User: How does this starting minibinder sit on the bacterial transcription elongation factor GreA?

Target: MNGHKKIQVTKEGLDSIKDELDILIEVKRPKVVERLSNARTQGDLAENSDYHNAKDELEFLDGRIAELEDVLKNSEVLSQGSNGGGISVGTKVTLKTNGQKHIFHIVGEWEADPIQKKISHTSPLGHALIGKRVGEKVEVEAPVGKVIYEILSIE

Starting binder: RRRSFRELLRELERQFRERYSDEVLDYLYFGPPDEDESGEARRERERLRDFWMRRFVQRQLDEQEEAEQ

Predicted structure:
């Protein structure tokens, strides 16, 4: 019941977070704990670096686990409602600018992922795309100035 | 010998920032800060940036582990 803003995620994003959390808890954390235990059995003559590295890695991992648990606790699944066939959260879009095609997935704010080309619906580009349809053009303020994108396809 | 875990984290964080400049991140992922942004909104945006960076770092750690297998 805390917070004025729930974390908005897609169903797929929520499931992905749950899967990642399971791997961290069930697979990765036990391995790091084992390394920490092994470093302790080497006594004071063992390199303190092995112990400290395992301890630091466990701290990083527990921080990740806490973050994912917090997201799950405070998230709500975005509606799957459509804007009459327009772009919405959960939509995969193909855009054209300067003769190049770019494929993006429109996602919730905490689902954004640069590597996977997942852009938030709250970003300048994502926001401009919401509700648009194939064939429309959007003008967005980018670092290099205004850029015009044409919507080639929506999936 | 290998770098410490903290040095590895810092290197991976640097790689993230080199690949995704703050301008690109704001354009595609966070949005620019509002001039009237509250302190809470600023801290929330910083939490989101940290979350994305840690996710990138975790994926790079996983890829290195797989390559070593």
């Amino acid at each position: 019941m805390n917070g004025h803003k729930k974390i908005q995620v897609t169903k797929e994003g929520l499931d992905s977070i749950k899967d990642e959390l399971d791997i961290l808890i069930e697979v990765k954390r036990p391995k790091v704990v084992e390394r920490l235990s092994n470093a302790r059995t080497q006594g004071d003559l063992a390199e303190n670096s092995d112990y400290h590295n395992a301890k630091d890695e466990l701290e990083f991992l527990d921080g990740r686990i806490a973050e994912l648990e917090d997201v799950l606790k405070n998230s709500e699944v975005l509606s799957q409602g459509s804007n009459g066939g327009g772009i919405s959260v959960g939509t995969k879009v193909t855009l054209k600018t300067n003769g190049q095609k770019h494929i993006f997935h429109i996602v919730g704010e905490w689902e954004a992922d640069p590597i996977q080309k997942k852009i938030s619906h709250t970003s300048p580009l994502g926001h401009a795309l919401i509700g648009k349809r194939v064939g429309e053009k959007v003008e967005v303020e980018a670092p290099v100035g205004k850029v015009i994108y044409e919507i080639l396809s929506i999936e | 010998r290998r770098r410490s875990f903290r040095e590895l984290l810092r290197e991976l964080e640097r790689q993230f920032r080199e690949r995704y400049s703050d301008e690109v991140l704001d354009y595609l992922y966070f949005g620019p800060p509002d001039e009237d942004e509250s302190g809470e909104a600023r801290r929330e945006r910083e939490r989101l940036r940290d979350f994305w960076m840690r996710r990138f770092v975790q994926r790079q750690l996983d890829e290195q582990e797989e390559a070593e297998q």

Expert: Every structure and outcome here is computed, with none measured. The binder's first and third helices meet at target F60 through F5, L9, R54, V57 and L61. The third also covers target W110 and forms several salt bridges, while the second lies against target loops around P114 and P143.

User: What happens with R1N, S4A, P32D and L61F?

Expert: Binder R1 is free, S4 grazes target N53, and P32 and L61 rest on target P124 and F60, respectively. Computed binding goes down sharply, leaving no reliable pose. Disturbed nonpolar packing may contribute.

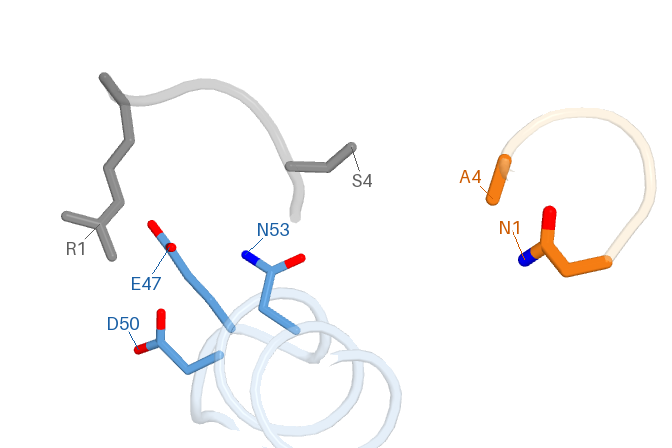
R1N and S4A overlaid on the earlier pose near target E47, D50 and N53, with old side chains gray, new orange and target residues blue. The close-ups each come from a single predicted structure, whose polar contacts are dashed; a bond that most other predictions lack is treated as absent in the text.

User: And F5K, E44M, R54T and D62E?

Expert: Binder F5 covers target F60, E44 brushes target W110, and R54 and D62 pair with target E67 and K28. The mutant is predicted to destabilize the complex greatly. Its placement is uncertain, but losing both ring and arginine plausibly hurts.

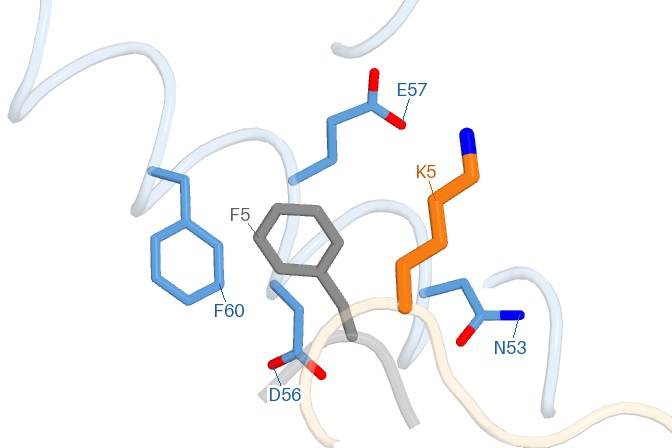
F5K beside target N53, D56, E57 and F60.

User: What about Y27A and F30L, in the second helix?

Expert: Y27 lies along target residues 140–143 and hydrogen-bonds to target Y149; F30 has no lasting partner. Computed binding is essentially unchanged. A27 retains only target P143, while binder Y20 and L25 gain contacts with target P114, perhaps compensating.

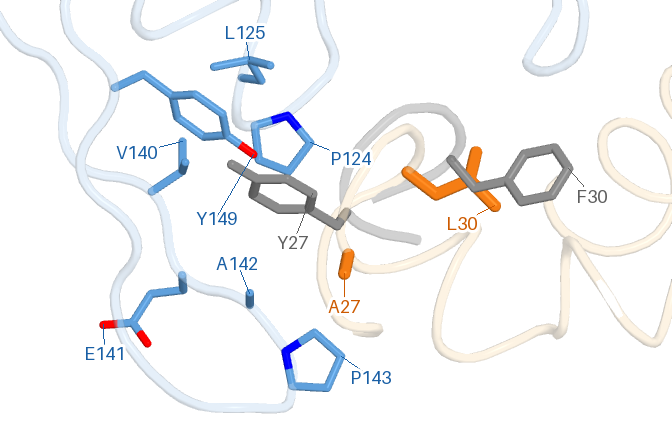
Y27A and F30L near target P124, P143 and Y149.

User: How do F5M, R6Y, E44D and R55Q fare?

Expert: F5 touches target F60, R6 pairs with target D56, E44 skims target W110, and R55 faces like-charged target R64. Computed binding drops steeply. Q55 removes that repulsion, but M5 loses target F60 and Y6 the salt bridge, probably outweighing the relief.

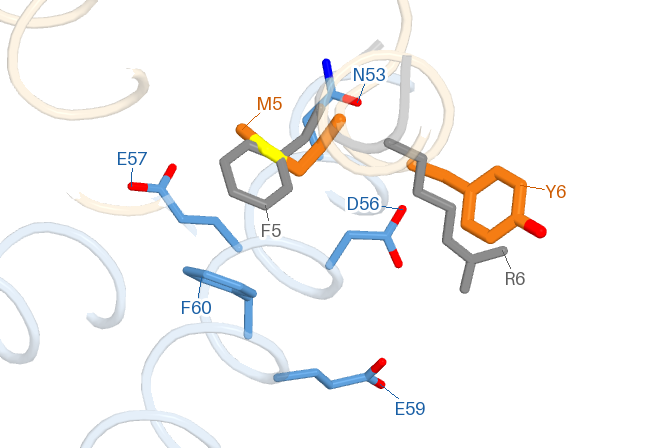
F5M and R6Y beside target D56 and F60.

User: And P32W with R55Y?

Expert: Loop residue P32 meets target P124, and R55 neighbors target R64. Strong destabilization is predicted, with no dependable pose. Either bulky ring might fit poorly.

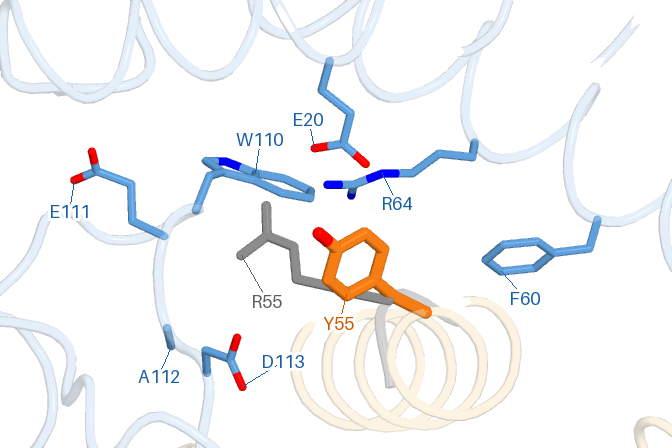
R55Y near target R64, W110 and D113.

User: What about R47W with R55Q?

Expert: R47 bridges to target D70 and leans on target W110; R55 sits by target R64. Computed binding goes far down. W47 only grazes target E67 and V71, and Q55 contacts target R64 as binder R54 loses it. Either arginine may matter.

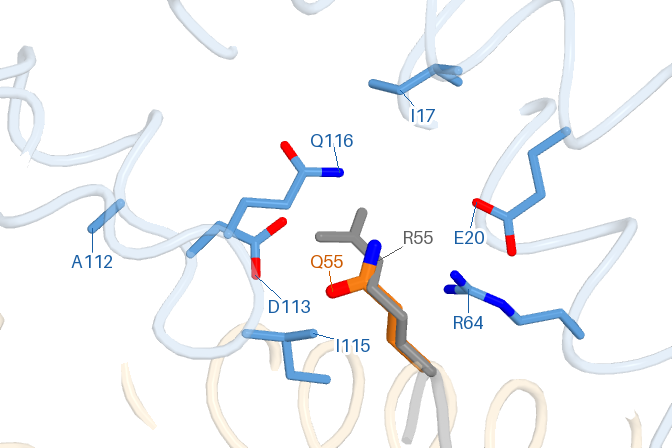
R55Q near target E20, R64 and D113.

User: What do F5Q, R19E, E23M and R54Y do?

Expert: F5 and R54 share target F60, E23 touches target P143, and R19 is free. These substitutions are predicted to destabilize the complex severely. No clear pose emerges; lost F5 packing and R54's lost bridge to target E67 are possible causes.

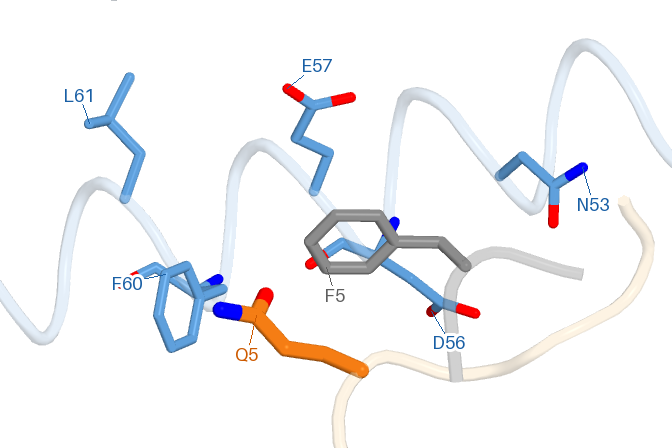
F5Q overlaid on the earlier pose, near target E57 and F60.

User: And R1K, S4F, F5V and F51Y?

Expert: R1 and S4 make little contact, F5 covers target F60, and F51 nestles against target L68, V71 and W110. Computed binding plunges, and the pose is unresolved. Valine may be too short, and tyrosine's hydroxyl may suit that greasy patch poorly.

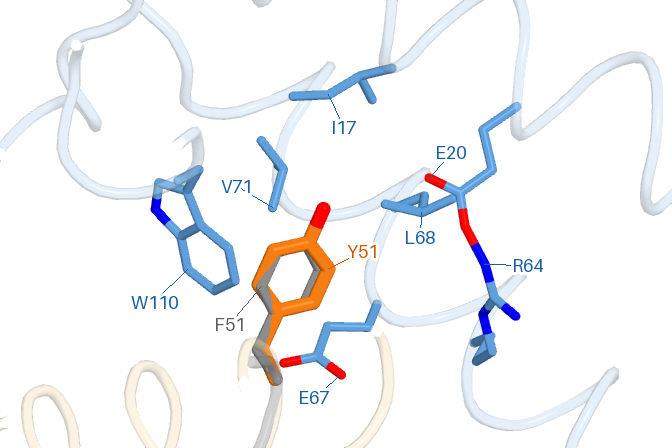
F51Y among target E67, L68, V71 and W110.

User: How about Y20R, D26E, L48A and R54S?

Expert: In order, the original residues meet target P114, P124 (lightly), W110 and E67. The prediction is a much less stable complex without a trustworthy pose. Shortening L48 and R54 likely sacrifices packing and a salt bridge.

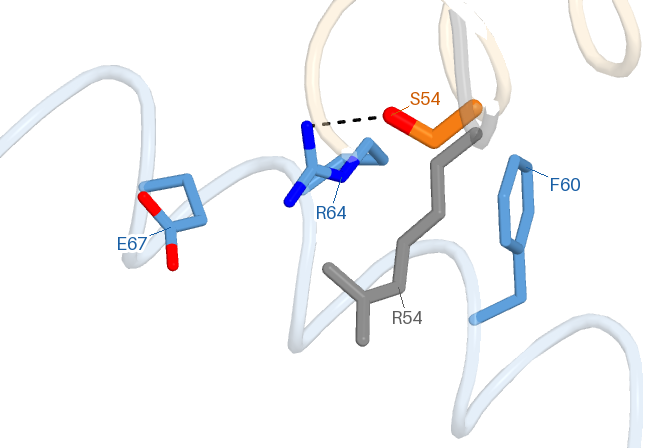
R54S beside target F60, R64 and E67.

User: And E23L, Y29T, R55W and R59H?

Expert: E23 touches target P143, Y29 spans target P114 and I119, R55 neighbors target R64, and R59 pairs with target D113. Computed binding falls heavily. New contacts are uncertain, though weaker hold on that target loop could explain it.

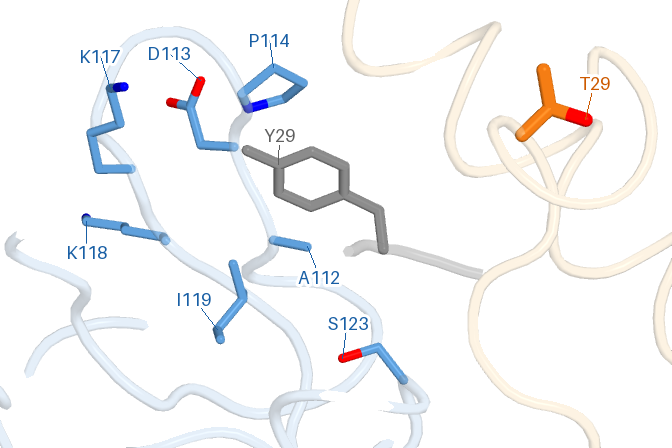
Y29T overlaid on the earlier pose, near target P114, K118 and I119.

User: What happens with E23M and L48Q?

Expert: E23 rests on target P143, and L48 on target E109 and W110. Predicted stability stays about level. M23 loosens its contact, Q48 keeps target W110, and binder R55 reaches target E20, suggesting some tolerance at both substituted positions.

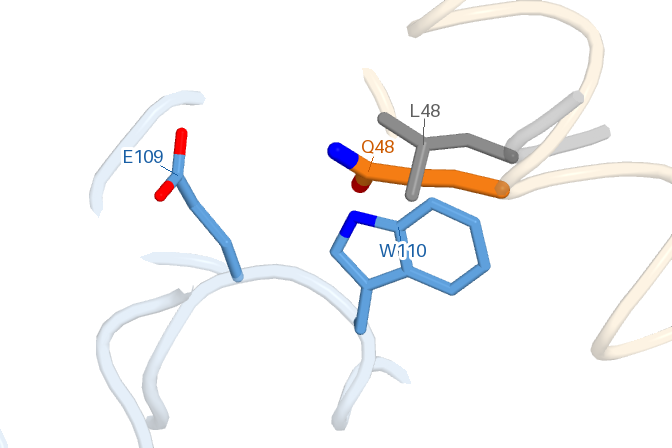
L48Q beside target E109 and W110.

User: And E44L with Q60N?

Expert: E44 brushes target W110, while Q60 has no regular partner. Computed binding goes down. The contacts hardly change and do not explain why.

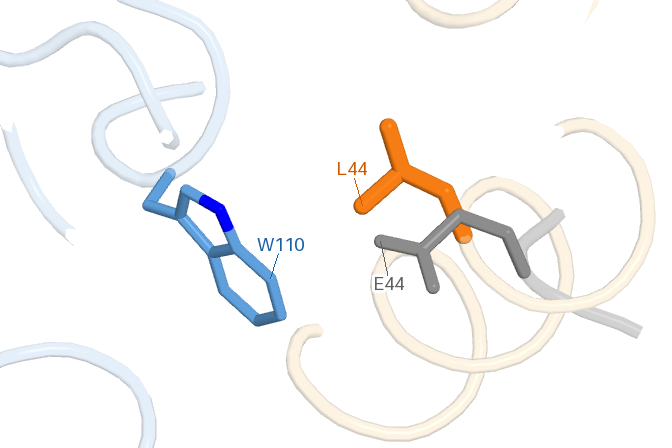
E44L beside target W110.

User: What about S4T, F30L, A41E and E44R?

Expert: S4 and E44 skim target N53 and W110; F30 and A41 lack steady contacts. Computed binding goes up, making this mutant the running best, with all four substitutions carried forward. R44 forms a salt bridge with target E109, which L30 grazes, and binder R55 hydrogen-bonds to target A112's backbone. Reversing the charge near an acid plausibly helps, though no mutant isolates it.

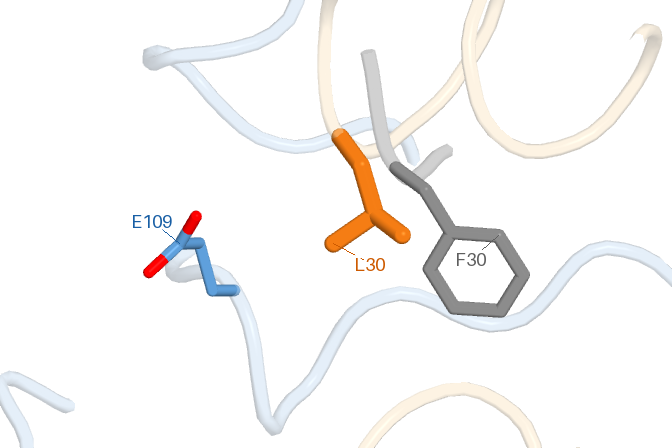
F30L near target E109.

User: From there, what do R6M, R47Y, E65R and Q69W do?

Expert: R6 and E65 pair with target D56 and K28, R47 now only brushes target W110, and Q69 is free. The mutant is predicted to destabilize the complex. Y47 lies against target E67 and W110, but both original bridges vanish, and R65 pairs with target E57 while approaching positive target R35. That electrostatic trade seems unfavorable.

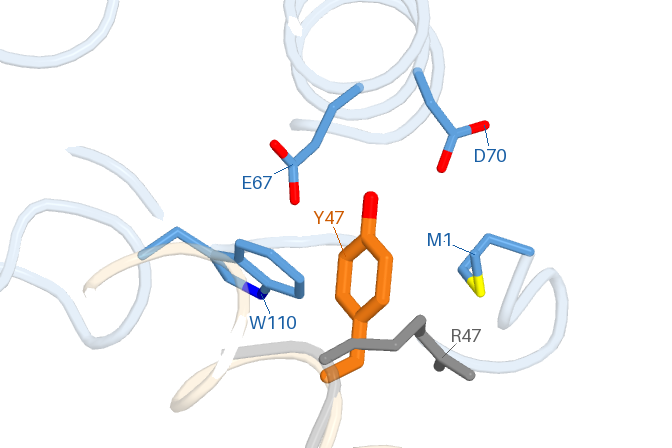
R47Y near target E67, D70 and W110.

User: And Y27A with W52I?

Expert: Y27 lines target residues 140–143, and W52 touches target A112. The pair is predicted to stabilize the complex, and both join the running best. A27 keeps target P143, I52 meets target P114, and binder Y29 and L30 gain backbone hydrogen bonds to target S120 and T122. Smaller side chains may let the second helix settle closer, although Y27A brought no gain in its earlier setting.

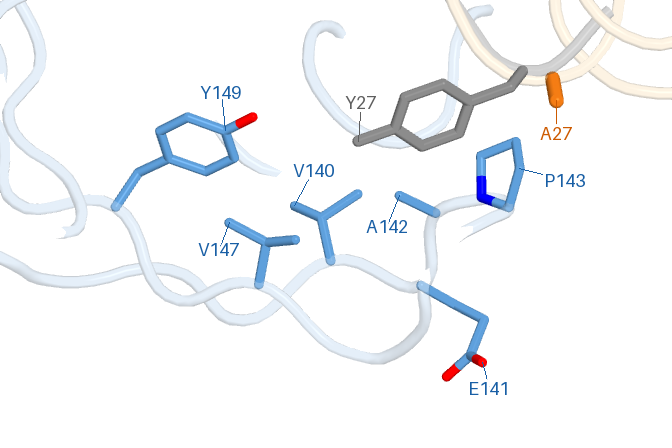
Y27A near target V140, P143 and Y149.

User: How do L30G and Q58L fare?

Expert: L30 has that bond to target T122, and Q58 lightly contacts target E20, K28, F60 and their neighbors. Computed binding goes down sharply. L58 settles on target F60 and R64, but G30 loses the bond, and binder A27 and L28 leave target P143. Flexible glycine may loosen the second helix.

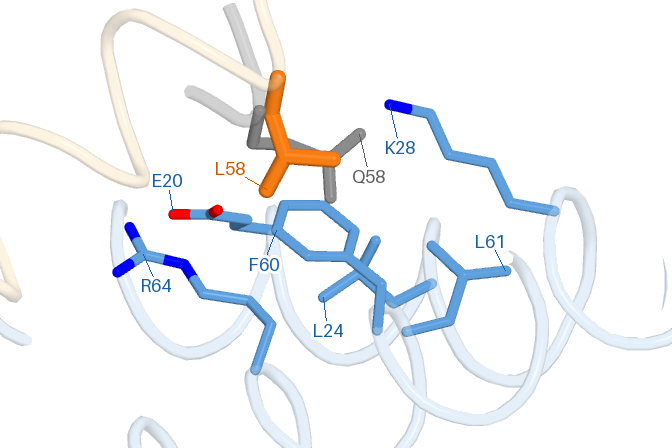
Q58L among target E20, K28, F60 and R64.

User: Which design is best overall, and what does this target want?

Expert: The one carrying S4T, Y27A, F30L, A41E, E44R and W52I, with a confidently modelled interface and computed binding far above the start: RRRTFRELLRELERQFRERYSDEVLDALYLGPPDEDESGEERRRRERLRDFIMRRFVQRQLDEQEEAEQ

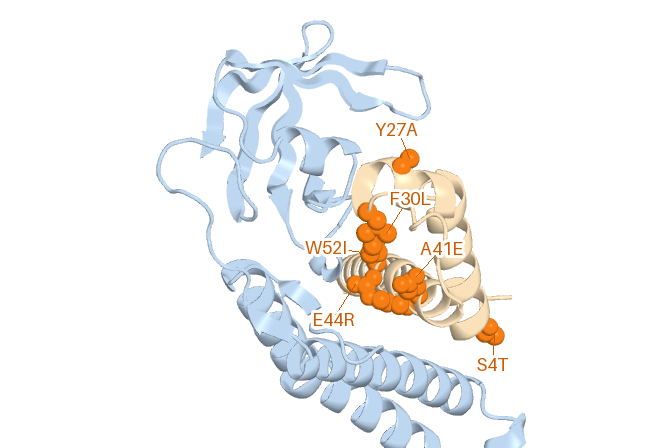
The final complex, with target pale blue, binder pale orange and substituted side chains as orange spheres.

The predictions favor nonpolar anchors: binder F5, L9, V57 and L61 around target F60, F51 against target L68, V71 and W110, Y29 and I52 on target P114, and P32 on target P124. Around them they favor complementary charges, with binder R6, R44, R54, R59 and D62 facing target D56, E109, E67, D113 and K28, respectively. Small A27 combined with I52 appears to suit backbone hydrogen bonding from the second helix.

They disfavor replacing binder F5 or R54, removing the arginine at 55, putting glycine at 30, and giving up salt bridges for bulk. Because every mutant combines substitutions, these preferences for individual positions remain inferences.